# Mutating a nanobody against an Iodobacter DUF6869 protein

The target is a DUF6869 domain-containing protein from Iodobacter, possibly just one domain of it.

Target sequence: MNQPPVISPELISAWIKIQHAGAESEIADQLWWAWEEVFFFSQKNPEHTFAFILATLREDSSNKIMANLSAGPLEDLIENFGESMIEKIEQEAKTNPLFASLLGGVWQGSTPDEIWSRVTAAWDRRGWDGLPDE

The site is mostly helical and mixes exposed aromatic rings with acidic side chains. Our binder is a 117-residue nanobody, numbered sequentially rather than by an antibody scheme.

Starting sequence: QVQLQESGGGLVQPGGSLRLSCAASGSITDIYLMGWYRQAPGKQREPVAISASPKRIMYAEPVKGRFTISRDNAQNKVYLQMNSLKPEDTAVYYCWLRLNYPHLKSWGQGTQVTVSS

The predicted pose of the binder on its target:
């Protein structure tokens, strides 16, 4: 059965709680399943990862969540699946200012230059003080 | 910037053990994730063991029960104890870390592990 990605509200809430509480917290220990699930699909399933990012951003756009979404799942999505996902990323950035801002926190890593140039054309770096360390 | 240096690789017989070490240096404040990836010839790089905390560790299925990751946060080191090694574990092993906000992600240069008789 092939269905669109379904991102449970419980997963989103649990992941957000981990980010605010910190990796050494008892909350992070109790919610380990959520961390593992997000890590697992971010390595293998670009559509699920994209849906998770958008749903999480709608729930919590505080600085910590923005930083951790951009540095984690979004950067991994672009680095691992940029060729297949770049058009969706561009389209979302045009209609979702929070997502365009989220893109501003992504680093190039191993992303091919062709894809990277499209990411930087789509992003909104206003409000980020973490310029790349070159 | 964070720099990673691996050590402990080498040639070992099947069933043997190795302990990989990775030292992080530079501007290290708050490590979010540390771990190990590997890349065998002709294959994609894959995660082996990732640690978010002493209790939150993910192991790739082929290594569960044989490999143990540990961290020394005081010295900014991560280790991979590899027991019961098999020829299929032959690969270049990379240390990897990710800091919290502001995020930084860093890779080591890799250390070769060869398991053969």
């Amino acid at each position: 059965m092939n269905q669109p990605p379904v991102i449970s509200p419980e997963l989103i809430s649990a992941w957000i709680k981990i980010q605010h509480a910190g990796a050494e917290s008892e909350i992070a220990d109790q919610l380990w399943w959520a961390w593992e699930e997000v890590f697992f699909f971010s390595q293998k399933n670009p559509e699920h990862t994209f849906a998770f990012i958008l749903a999480t951003l709608r729930e919590d756009s505080s600085n910590k969540i923005m930083a951790n979404l951009s540095a984690g799942p979004l950067e991994d999505l672009i680095e691992n699946f940029g060729e297949s996902m770049i058009e969706k990323i561009e389209q979302e950035a045009k209609t979702n200012p929070l997502f365009a801002s989220l893109l501003g926190g992504v680093w190039q890593g191993s992303t091919p230059d062709e894809i990277w140039s499209r990411v930087t054309a789509a992003w909104d770096r206003r409000g980020w003080d973490g310029l790349p360390d070159e | 910037q964070v720099q990673l240096q691996e050590s402990g690789g080498g040639l070992v017989q099947p069933g043997g053990s190795l302990r990989l070490s990775c030292a992080a240096s530079g501007s290290i404040t708050d490590i979010y994730l540390m771990g190990w990836y590997r890349q065998a010839p002709g294959k994609q790089r894959e995660p082996v063991a990732i640690s978010a905390s002493p209790k939150r560790i993910m192991y790739a299925e082929p290594v569960k029960g044989r490999f143990t990751i540990s961290r020394d946060n005081a010295q900014n080191k991560v280790y991979l104890q590899m027991n019961s090694l098999k020829p299929e574990d032959t690969a270049v092993y990379y240390c990897w870390l990710r800091l919290n906000y502001p995020h930084l992600k860093s890779w080591g240069q890799g250390t070769q592990v060869t398991v053969s008789s």

Of its three binding loops, CDR1 meets target W35, CDR2 lies along target D29, W32, E36 and F39, and CDR3 reaches target W107 and the acidic cluster of E75, D76 and E79. All structures are computed models, so every effect on binding is a prediction. Each round mutates the working design, the best so far, and is compared with it.

## Round 1: P to N at position 54

This CDR2 mutation leaves predicted binding about the same and is not kept. Neither side chain touches the target steadily, and even losing the salt bridge from binder K55 to target D29 has no evident cost.

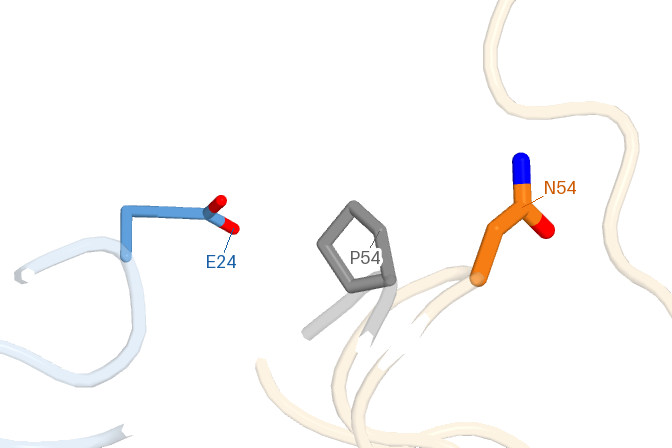
P to N at position 54 near target E24, with the old side chain gray, the new orange and target residues blue. Throughout, dashed lines are the polar contacts of just the one model drawn; the text follows the consensus of the predictions, so the two can differ.

## Round 2: L to W at position 33, R to I at position 56

The pair brings a predicted loss. Beforehand, L33 in CDR1 rests against target W35, and R56 in CDR2 contacts target A23, A28 and W32. The variant cannot be placed reliably, so crowding by the larger tryptophan is only a guess.

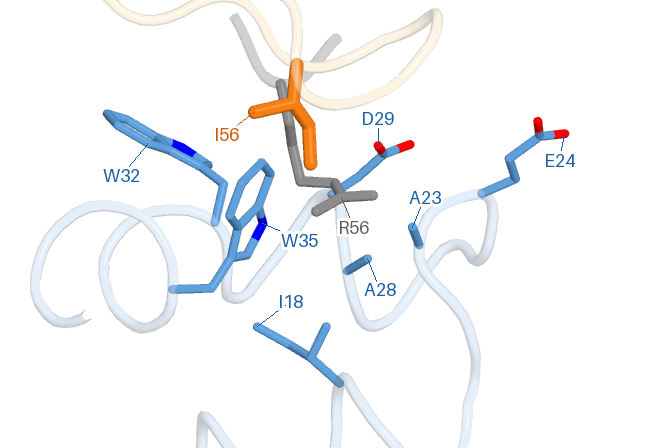
R to I at position 56, with target A23, A28 and W32.

## Round 3: R to K at position 56, I to L at position 57

These conservative CDR2 mutations give a predicted gain and enter the working design. K56 keeps the hydrogen bond to the backbone of target A23 and adds a salt bridge to D29. Position 57 goes from grazing target W32 to grazing E36, while framework P47 gains contact with target Q43. The shorter lysine may place its charge better, but neither mutation is tested alone.

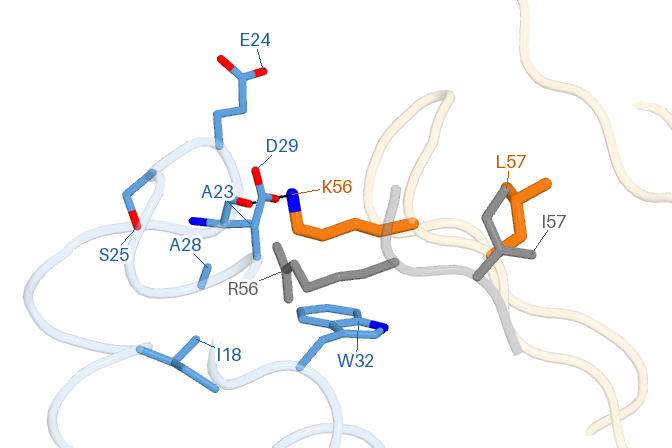
R to K at position 56 and I to L at position 57, with target A23, D29 and W32.

## Round 4: R to W at position 98

Predicted binding holds steady with tryptophan in CDR3, and the working design stands. Arginine bonds to the backbone of target A71 and pairs with D76, whereas tryptophan lies against A71 and G72. The packing may offset the lost polar contacts.

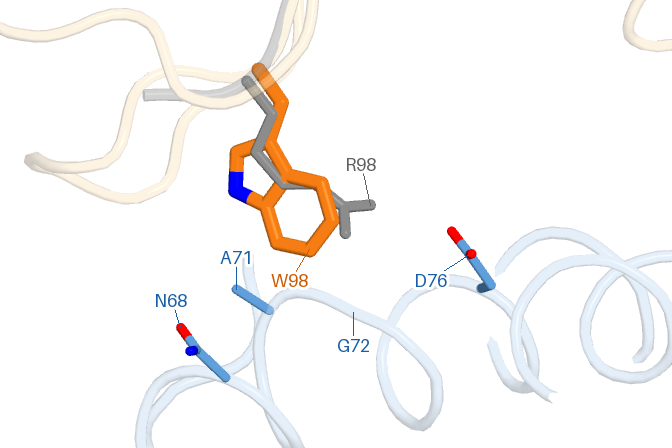
R to W at position 98, with target A71, G72 and D76.

## Round 5: L to N at position 33, L to Y at position 57

Replacing both leucines causes a predicted loss, with no dependable model of the complex. Polar asparagine plausibly suits target W35 less well than leucine does, though the bulky tyrosine near target E36 could also contribute.

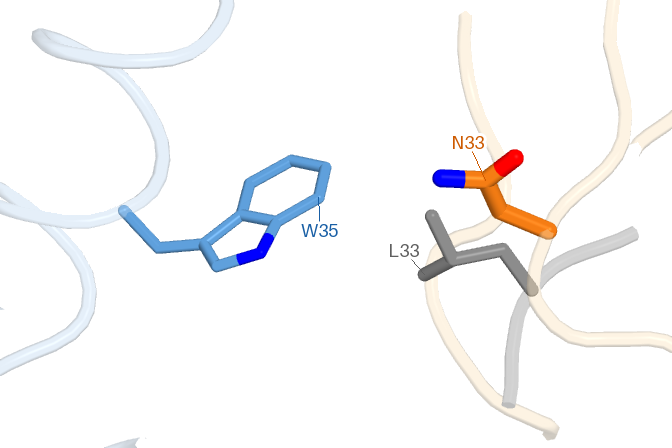
L to N at position 33, beside target W35.

## Round 6: Y to I at position 32, K to R at position 105

The prediction is essentially unchanged, so neither mutation is kept. Binder position 32 gives up its hydrogen bond to target W35. R105 preserves the salt bridges to the target's acidic cluster and adds a bond to the A71 backbone, but binder R98 loses target D76. These changes may cancel.

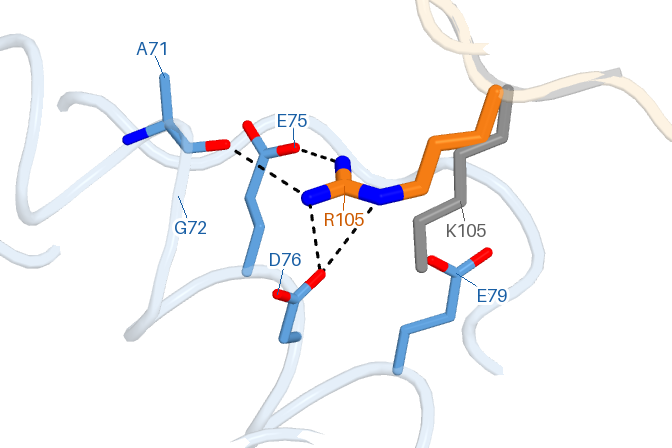
K to R at position 105 near target E75, D76 and E79, with the old binder laid onto the new pose.

## Round 7: M to A at position 58

Shortening this CDR2 side chain yields a predicted gain, and A58 is carried forward. Methionine touches target W35, E36, F39 and F40, while alanine touches only E36 and F40. Lost contacts do not explain a gain by themselves. Perhaps the small, rigid side chain lets the binder settle more easily against the helix.

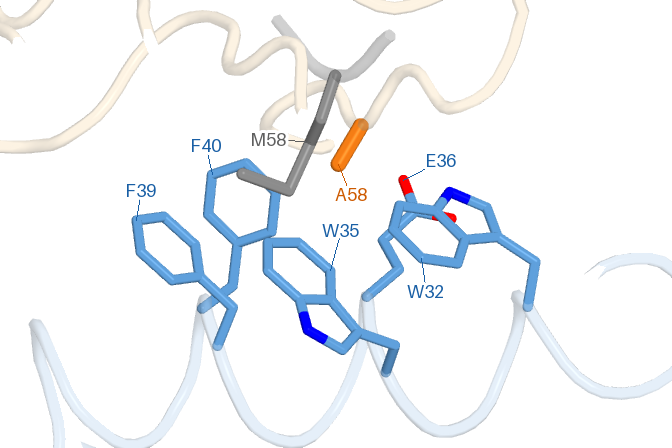
M to A at position 58, with target W35, E36, F39 and F40.

## Round 8: Y to I at position 59, R to I at position 98

A predicted loss follows from the two isoleucines. The backbone at position 59 stops bonding to target E36, and position 98 lets go of target A71. CDR2 and CDR3 each lose a hydrogen bond, so either mutation could be responsible.

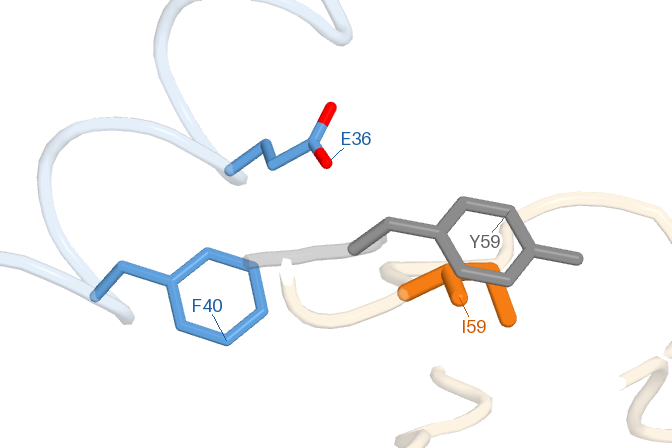
Y to I at position 59, with target E36 and F40.

## Round 9: I to V at position 28

This CDR1 mutation is neutral in the prediction and is set aside. Neither residue makes a lasting target contact, so one carbon fewer probably matters little.

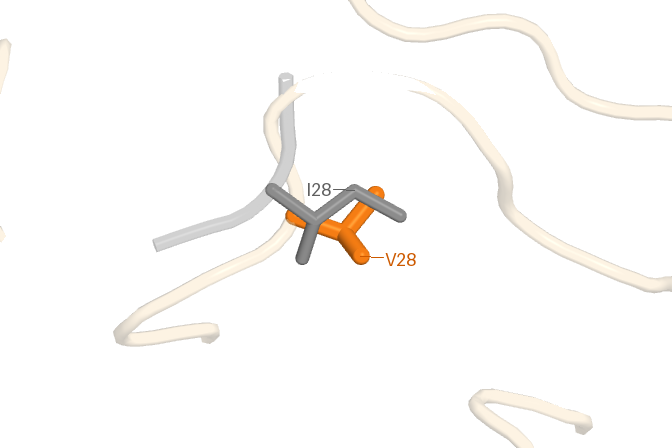
I to V at position 28, with the old binder laid onto the new pose and no target residue close enough to draw.

## Round 10: A to P at position 58

Proline produces a large predicted loss. Alanine sits against target E36 and F40, but the variant has no trustworthy bound arrangement. Neighbouring binder residues 57 and 59 both bond to the target through their backbones, a geometry that proline's ring probably distorts.

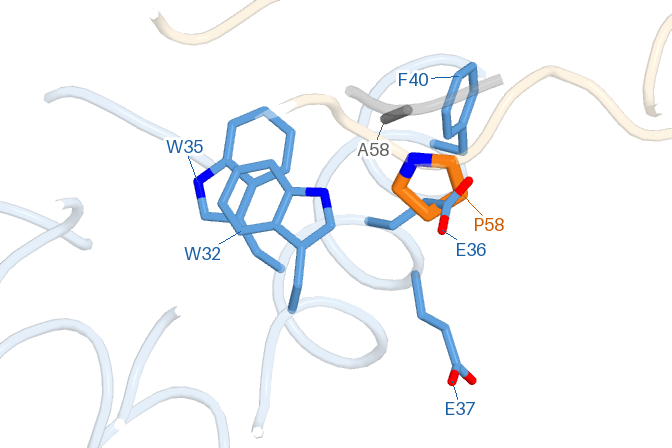
A to P at position 58 near target E36 and F40, with the variant laid onto the earlier design's pose.

## Round 11: K to L at position 56

Leucine makes little predicted difference, so lysine stays. The salt bridge to target D29 disappears, but leucine nestles among target A23, A28, W32 and W35, and binder S53 takes over the bond to the A23 backbone. Hydrophobic packing apparently substitutes for charge pairing here.

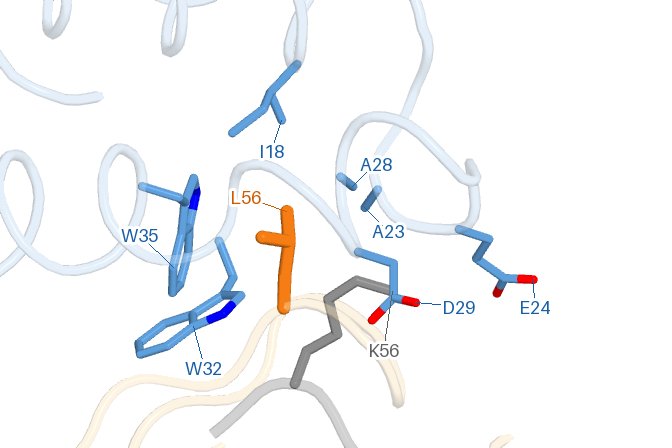
K to L at position 56, with target A23, A28, D29, W32 and W35.

## Round 12: Y to F at position 32, L to P at position 57

Together these cause a large predicted loss. Phenylalanine lacks the hydroxyl that bonds to target W35. Proline has no amide hydrogen, and the backbone bond to target W32 vanishes, as does the bridge from binder K56 to target D29. Since round 6 tolerates losing the tyrosine, proline is the likelier cause.

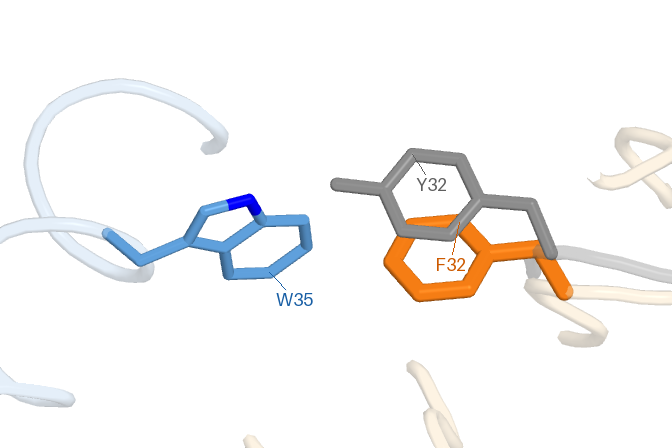
Y to F at position 32, beside target W35.

## Round 13: L to T at position 57, K to D at position 105

Neither gain nor loss is predicted, and the pair is dropped. Threonine preserves the backbone bond to target W32. Aspartate forfeits the salt bridges to target E75, D76 and E79, which suggests that they contribute little, perhaps because water competes for exposed charges.

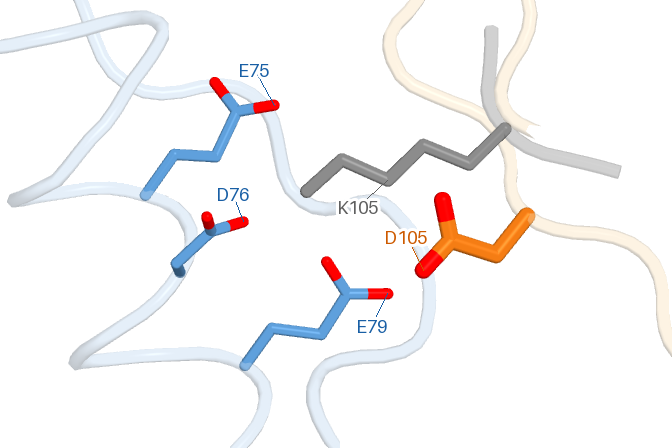
K to D at position 105, with target E75, D76 and E79.

## Round 14: K to V at position 56, Y to I at position 59

Predicted binding stays level, leaving the working design as it is. Valine trades the bridge to target D29 for nonpolar contact with A23, A28 and W35. Unlike in round 8, I59 retains the backbone bond to target E36, so that bond does not seem to require tyrosine.

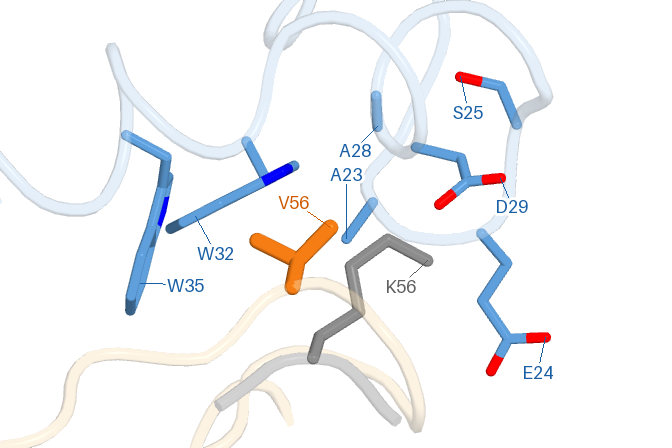
K to V at position 56, with target A23, A28, D29 and W35.

## Round 15: A to S at position 52, R to G at position 98

The result is a large predicted loss. Beforehand, A52 touches target W32 and R98 bonds to target A71; the new contacts are too uncertain to describe. Serine adds polarity beside a ring and glycine may loosen CDR3, but their effects cannot be separated.

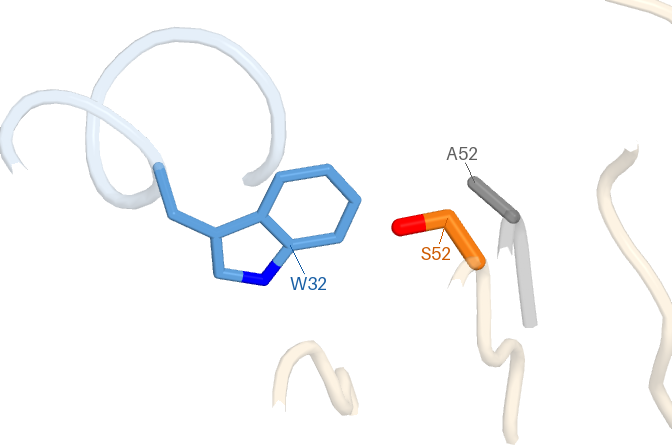
A to S at position 52, beside target W32.

## Round 16: W to L at position 96, H to Y at position 103

These CDR3 mutations lead to a predicted loss. Position 96 loses target F39, and position 103 loses target A71, E75 and W107. Leucine may be too short to reach, and tyrosine may fit poorly in histidine's place.

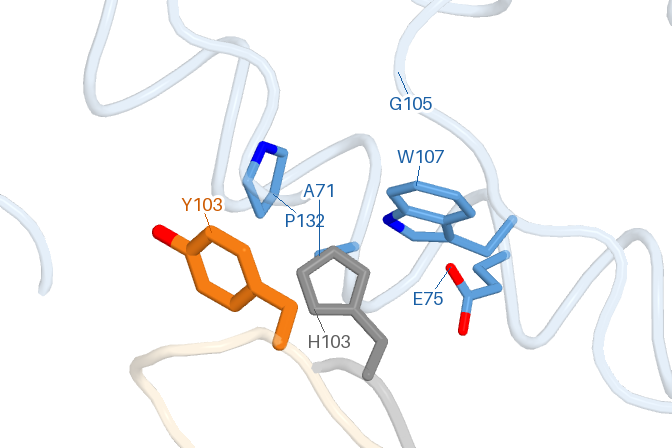
H to Y at position 103, with target A71, E75 and W107.

## Round 17: L to E at position 33, S to G at position 53

The models predict a loss for this pair. Glutamate still lies against target W35, but binder Y32 no longer bonds to that ring. Glycine removes only a glancing contact with target E24. Placing a negative charge against an aromatic ring on an acidic surface is a plausible cause, as is added loop flexibility.

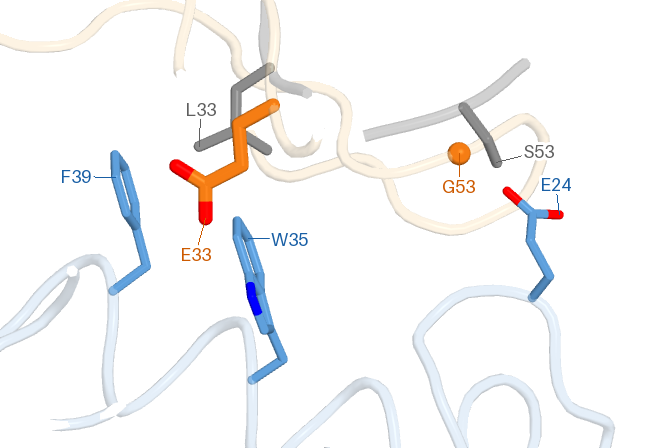
L to E at position 33 and S to G at position 53, with target E24, W35 and F39.

## Round 18: N to R at position 100, H to R at position 103

Two arginines in CDR3 deliver a predicted gain, and both are kept. R103 retains contact with target A71 and W107, turns the hydrogen bond with E75 into a salt bridge, and reaches the backbone of G105. Position 100 has no stable contact before or after. The contacts point to R103, although R100 may help through longer-range attraction to the acidic target.

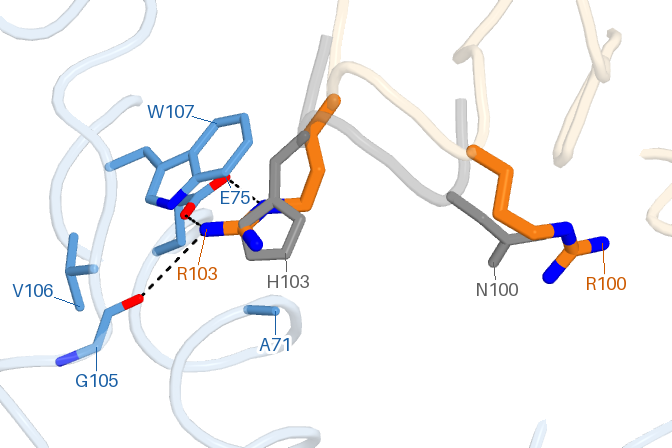
N to R at position 100 and H to R at position 103, with target A71, E75, G105 and W107.

## The final design

The best design comes from round 18 and carries K56, L57, A58, R100 and R103. It shows a large predicted gain over the start, with a confidently modelled interface.

Final sequence: QVQLQESGGGLVQPGGSLRLSCAASGSITDIYLMGWYRQAPGKQREPVAISASPKKLAYAEPVKGRFTISRDNAQNKVYLQMNSLKPEDTAVYYCWLRLRYPRLKSWGQGTQVTVSS

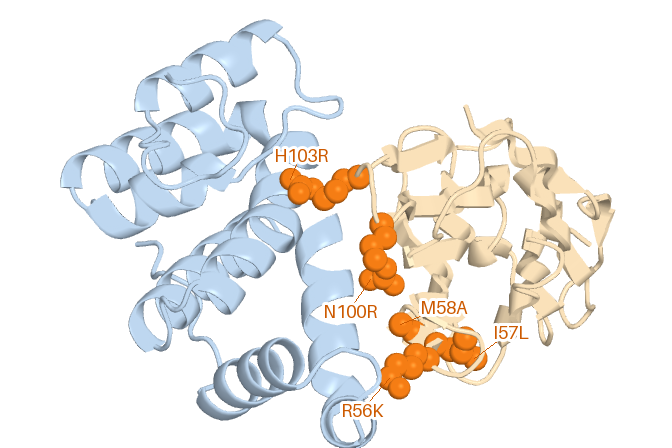
The final complex, with the target pale blue, the binder pale orange and side chains that differ from the start as orange spheres.

## What this target wants from a binder

The predictions favor a CDR2 backbone that bonds to target W32 and E36 through positions 57 and 59, with a small alanine between them. Position 56 accepts either lysine, pairing with target D29, or an aliphatic side chain near target A28 and W35. Nonpolar binder residues L33, I50, A52 and W96 cover the target's W32, W35 and F39 rings.

In CDR3, the models favor arginine at 103, between target E75 and W107, tested only together with arginine at 100. Position 98 appears to need a side chain that reaches target A71, as arginine and tryptophan do, while the positive charge at 105 seems dispensable.

The predictions argue against proline at 58 and probably at 57. On the weaker evidence of paired mutations, they also disfavor polar or oversized residues at 33, shorter side chains at 96 and 98, and tyrosine at 103.